# Reading a minibinder's interface with Holliday junction resolvase

We begin with a 94-residue minibinder of strands and helices that has no well-defined place on its target, Holliday junction resolvase. Every structure and outcome here is a computer prediction, not a measurement.

Target: MKENEMYKYVKELLEGIGYDVYAEVEVNSWGGSGRADVIGYNKPAVSIVEMKTSLSMDLIEQAYKWKSFGHYIYIAIPRRKKAIPTFVWNLLSSMGIGIIEVSDRGWRKADIVLKAKFNRPYKNTKWDEVLKPEHQTWLEGGSSGGGYVTNYKLTIDRVKRYLKSKGGWVSMNELLDHCETHYSNPKNSLAKALREFESNWCETKVINRRVHFKHKEGK

Starting binder: DLDRSFRDLAAEFGGYLEYDLEANGEELEAIAMDEGDEVAVVLILDDDDGDQQILATLRLPADATVADVIARIAARMGSLVDADPDDVTVERAR

Folding the sequences together gives this model.
Amino acid sequence: MKENEMYKYVKELLEGIGYDVYAEVEVNSWGGSGRADVIGYNKPAVSIVEMKTSLSMDLIEQAYKWKSFGHYIYIAIPRRKKAIPTFVWNLLSSMGIGIIEVSDRGWRKADIVLKAKFNRPYKNTKWDEVLKPEHQTWLEGGSSGGGYVTNYKLTIDRVKRYLKSKGGWVSMNELLDHCETHYSNPKNSLAKALREFESNWCETKVINRRVHFKHKEGK
Amino acid sequence: DLDRSFRDLAAEFGGYLEYDLEANGEELEAIAMDEGDEVAVVLILDDDDGDQQILATLRLPADATVADVIARIAARMGSLVDADPDDVTVERAR
């Protein structure tokens, strides 16, 4: 799996969390932290992800340098056949750096397997000035215009019918068990869509540390 | 102190503060930052499956007090977890 193939899934994961996503961002700094692979931004929150096709100390060192700039720091690597070595896991955990695993198989293409801890950056970066629209390009080719919008409508129609039939609060996991979606990372992406774009008919609450949805009464 | 401007307190901590939120058995985080022309806040869920969600974004006037920020966070947390804002614990994490 190439880095640009990984980017698609990492971007979708971060967007589902709630970020606007930027790639290959030049950050003006001393100490060698010149270009970040992926930045998720939802003012004031900043997540920084370094991606590589294999786990290495160079990757870890690059991610560590970003602790000076971002609130949540991740490495992203393809899902491995071997477990991540215990030493590496403990090292990243102790630094508060999270791990994203990327796979082109299963219902979840990008998965946080180690949570990043909140990190107080030392640098006072003006992210509104650093992050530019051209950094939001994605390289998904071959899709005809309109195809994504049609799939979005189909996904939302399925979910709306299910929620209406249930009449109560439904967890995201239950929705995913009963509703097909067009998303590569459906848990976060569908949650964002329901919360942000479908709020005229869909309510959102947190119950037992999981997001839940309900069809609003009165149509 | 709660009567201080958020900007003055946040300046001691790089321009932003993190809060731990608790109500009705649920836990969220908030990051609040002085952006110069406003105070910007996000509320974040880290769920038990290891997934993260930004559940709310708030904006307050640049001259908001710490109390103003805490009150807006508590109100939004209460709405999200079905709790009275007065029952929301808002604690600075660092």

Each mutant is built from and compared with the parent, the best design so far. Substitutions are always in the binder.

## D47E+L80F

Neither loop residue D47 nor L80 in helix 2 has an assignable partner. What happens if we lengthen the acid and make the leucine aromatic?

Result: The mutant ranks lower. Its placement is still uncertain, and we cannot blame either substitution alone.

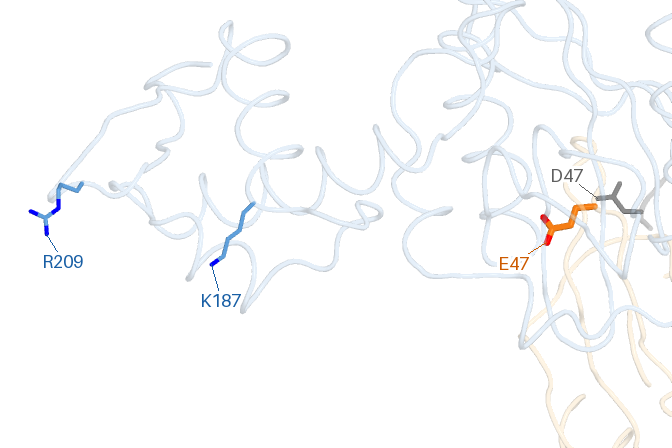
D47E near target K187 and R209, with the old side chain gray, the new one orange and target residues blue. Only one of the repeated predictions is pictured each time, with dashes for its possible hydrogen bonds; only those that persist from model to model count as bonds in the text.

## L45T

L45, in strand 3, has no established contacts either. How does a smaller, more polar threonine fare?

Result: Predicted binding is weaker. With no reliable pose, contacts cannot tell us why.

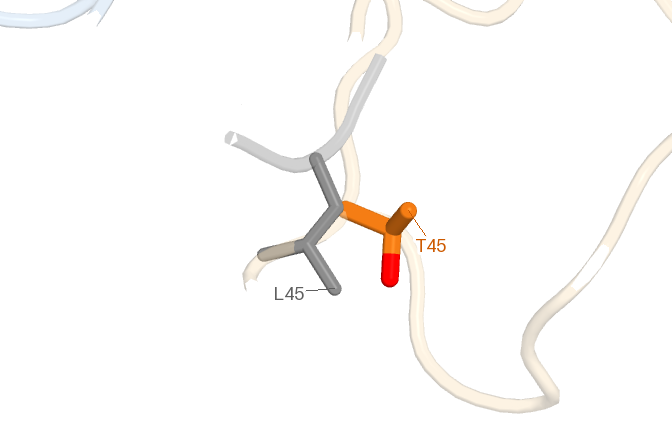
L45T, with the old binder laid onto the new pose and no target residue close enough to draw.

## E38F

Suppose loop residue E38, whose partners are unknown, trades its charge for an aromatic ring. What follows?

Result: This ranks lower. The added hydrophobic surface brings no definite docking site.

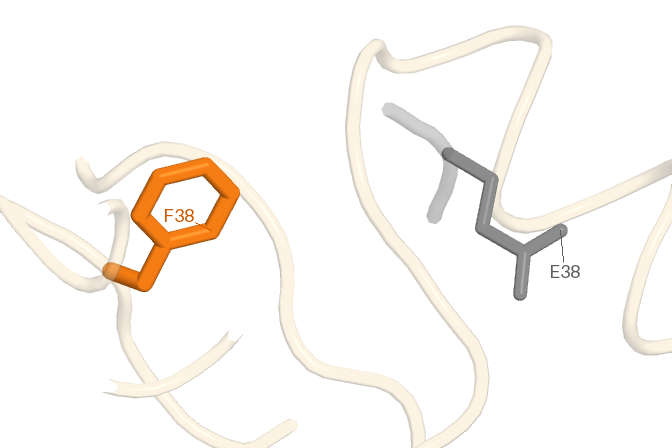
E38F, with the old binder overlaid on the new pose and no target residue within drawing range.

## Q52E

Q52 is another loop residue we cannot place against the target. Does turning its amide into an acid matter?

Result: Modelled binding weakens, and the complex remains too uncertain to offer a reason.

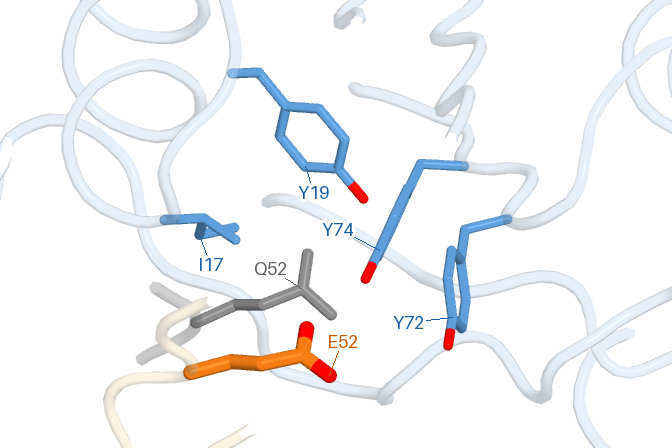
Q52E beside target I17, Y19, Y72 and Y74.

## A40H

What about a histidine ring in place of little A40, a strand 3 residue with no dependable contacts?

Result: The mutant falls below the parent, again without a trustworthy pose. We keep the starting design.

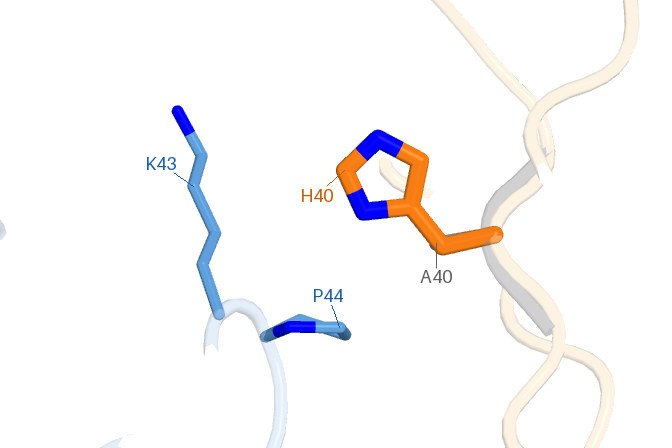
A40H near target K43 and P44, with the old binder laid onto the new pose.

## L2D+E26V

Loop residue L2 gains a charge while E26, in strand 2, loses one. Neither has a defined partner. Which way does the pair go?

Result: It ranks higher and becomes the parent. The binder now has a pose, in which V26 rests against target V206 and D2 makes no consistent contact. The hydrophobic pairing may help, but the two substitutions are not tested separately.

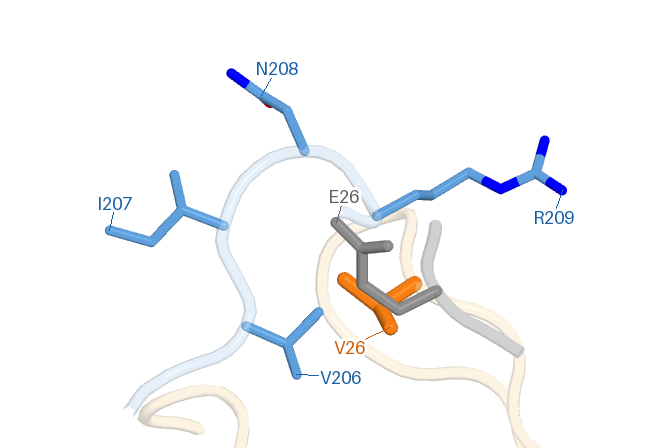
E26V with target V206, I207, N208 and R209.

## I54W

I54, in strand 4, makes a backbone-to-backbone hydrogen bond with target I17 and nestles against target I17, Y19 and N42. How does this site take to tryptophan?

Result: Predicted binding is far weaker, and the defined pose disappears. The bulky ring probably cannot fit where isoleucine lets the backbones meet.

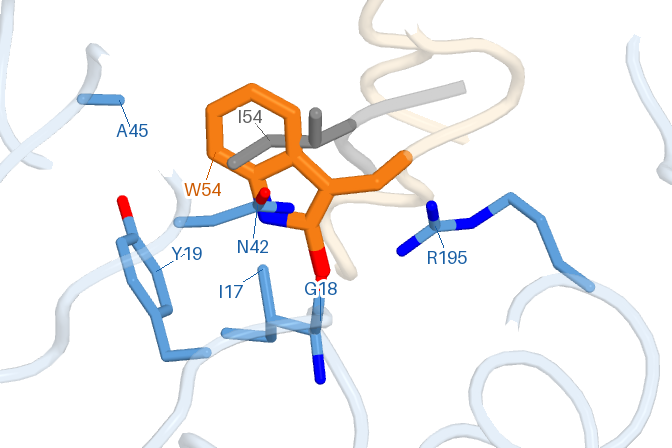
I54W among target I17, G18, Y19, N42, A45 and R195.

## E27F

E27, in strand 2, has no regular contact with the target. What does phenylalanine do there?

Result: Predicted binding is stronger, and we carry E27F forward. F27 lies against target R209, although binder L80 loses its backbone hydrogen bond with target V206. An aromatic face can sit well against arginine, which may explain the gain.

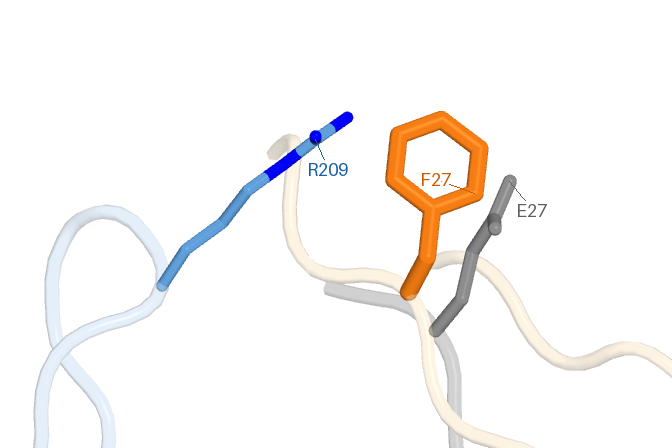
E27F beside target R209.

## E35D

Loop residue E35 forms a salt bridge with target R120. What if we keep the charge but shorten its reach?

Result: The mutant ranks lower. D35 pairs with target K43 instead and sits near the like charge of target D128. Binder F13 and Y16 gain contacts, but M33 leaves target H71 and F118, and D34 loses its bond to target R120. Repulsion and lost packing plausibly outweigh the gains.

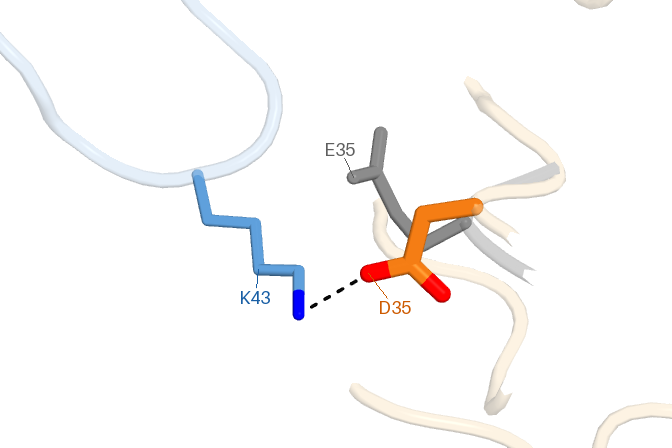
E35D near target K43, with the old binder overlaid on the new pose.

## D34S

D34, in strand 2, hydrogen-bonds to target R120 through its backbone. Does a switch to serine matter?

Result: It does, and computed binding is weaker. S34 has no lasting target contact, so aspartate may help position the backbone for that bond.

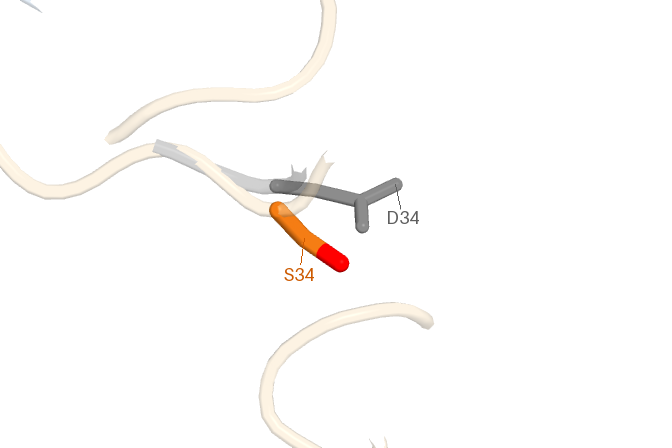
D34S, with the old binder laid onto the new pose and no target residue near enough to show.

## A40L

In this parent, A40 sits against target P44. What does a larger hydrophobic side chain bring?

Result: The mutant ranks far lower. L40 reaches target K43 as well as P44, and binder E38 and D48 gain salt bridges, while F27 leaves target R209. These contacts do not readily explain so large a drop. Since histidine also ranks lower here, space may be tight.

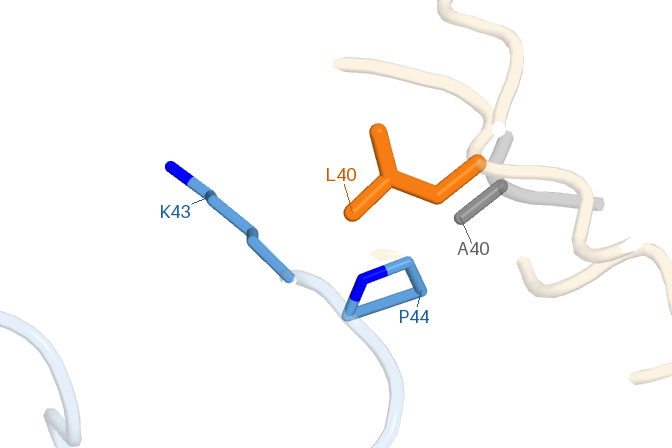
A40L with target K43 and P44.

## I44V

I44, in strand 3, only grazes target Y72. What is the effect of trimming it to valine?

Result: Predicted binding weakens. V44 has no steady partner, and binder D48, D49 and Q53 lose contact with target R209, K187 and R195, respectively. Isoleucine may support the nearby loop's position.

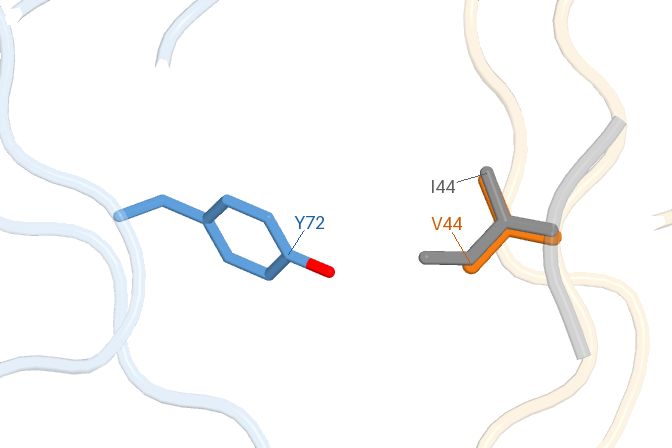
I44V beside target Y72.

## Q52P

Q52 now brushes target I17 and Y74. How does its loop respond to rigid proline?

Result: This mutant ranks higher and is the new parent. P52 settles against target I17, the backbones of binder D47 and G50 hydrogen-bond to target K115, and Q53 bonds to the backbone of target G16. Contacts with target R209 and K187 are lost, including that of F27. Proline probably shapes the loop and offers a nonpolar surface that glutamine and glutamate lack.

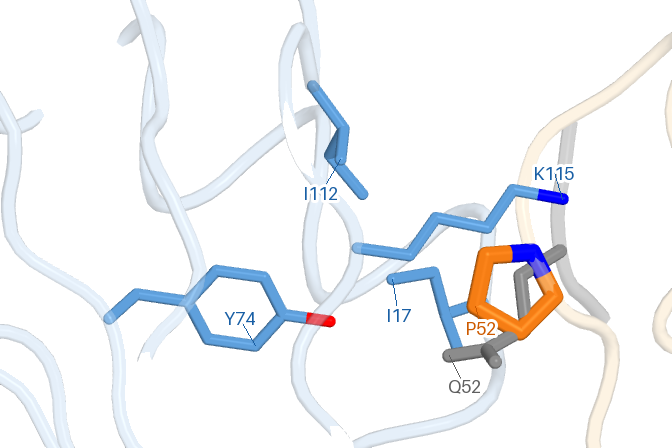
Q52P with target I17, Y74, I112 and K115.

## M33F

M33, in strand 2, lies across target P44, H71 and F118. What happens when a flat ring replaces its flexible chain?

Result: Modelled binding is stronger, so M33F joins the parent. F33 keeps those partners and adds target A45. The pose shifts: binder Y16 engages target H71 and the F13 backbone bonds to target R120, while D34 and E35 release that arginine and T57 leaves target P44. The ring likely fills this largely nonpolar patch better.

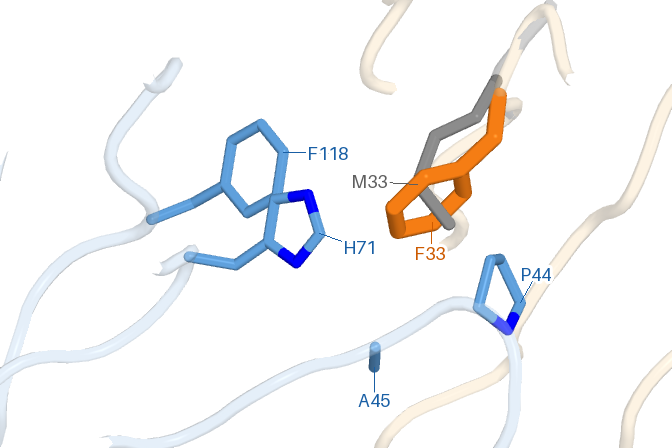
M33F among target P44, A45, H71 and F118, with the old binder laid onto the new pose.

## L45V+I54R

L45 leans on target F197, and I54 still holds target I17, Y19 and N42. What if we shorten the first and give the second a long, charged side chain?

Result: The pair ranks far lower. In a shifted pose, V45 loses its contact and R54 makes only a hydrogen bond to the backbone of target G16. The loop's backbone bonds to target K115 vanish, though new packing appears elsewhere. Lost hydrophobic contact is a likely cause, but we cannot divide the blame.

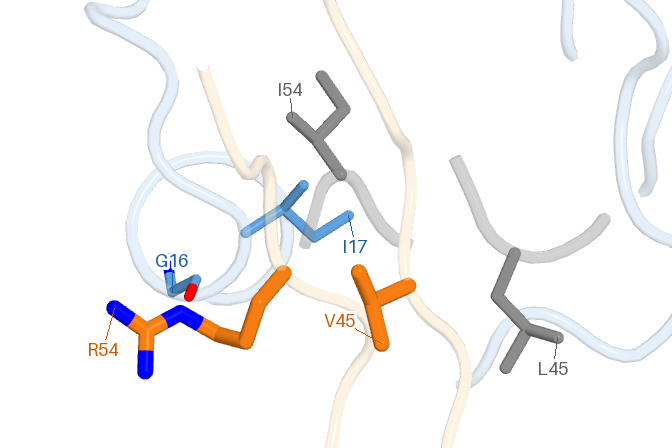
L45V+I54R with target G16 and I17, the old binder overlaid on the new pose.

## F33Y

F33 covers target P44, A45, H71 and F118. How much difference does an added hydroxyl make?

Result: Predicted binding is much weaker. Y33 keeps target H71 and F118 but trades target P44 and A45 for R120. As the pose moves, binder Y16 loses target H71 and F13 loses target R120, while D34 and T57 regain contacts. The hydroxyl probably suits this patch poorly, whereas methionine and phenylalanine are both nonpolar.

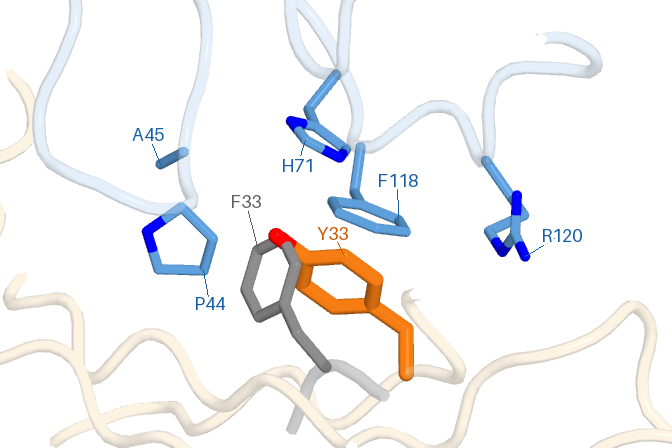
F33Y among target P44, A45, H71, F118 and R120.

## What does this target want?

The best design carries L2D+E26V+E27F+M33F+Q52P. It ranks far higher than the start, with a confidently predicted interface.

Final binder: DDDRSFRDLAAEFGGYLEYDLEANGVFLEAIAFDEGDEVAVVLILDDDDGDPQILATLRLPADATVADVIARIAARMGSLVDADPDDVTVERAR

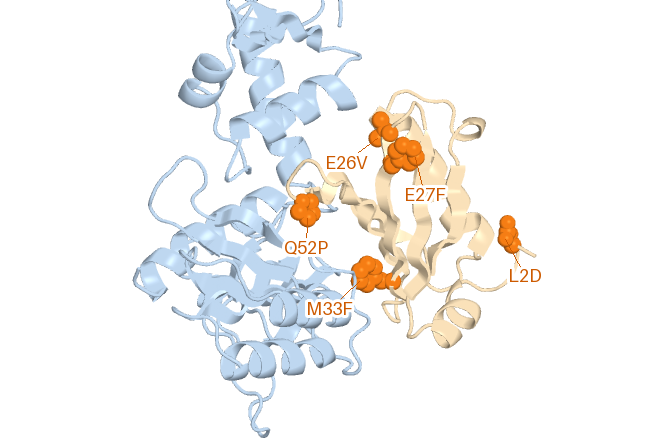
The whole final complex, with the target pale blue, the binder pale orange and side chains that differ from the start as orange spheres.

The predictions favor well-fitted nonpolar side chains. Phenylalanine at binder position 33 covers target P44, A45, H71 and F118. Isoleucine at 54 and proline at 52 meet target I17, with I54 adding a backbone hydrogen bond. Binder L45, L55, V81 and, in the final pose, V26 gather around target F197. D2 and F27 are retained without a clear final contact.

Polar contacts complete the modelled interface. Binder Y16 hydrogen-bonds to target H71, and binder E18, D46, D47 and D51 form salt bridges with target R120, K115, K192 and R108, respectively.

The predictions also favor keeping A40 small and leaving binder D34, E35, I44 and L45 as they are. They disfavor a hydroxyl on the ring at 33, extra bulk at 54 and possibly charge there too.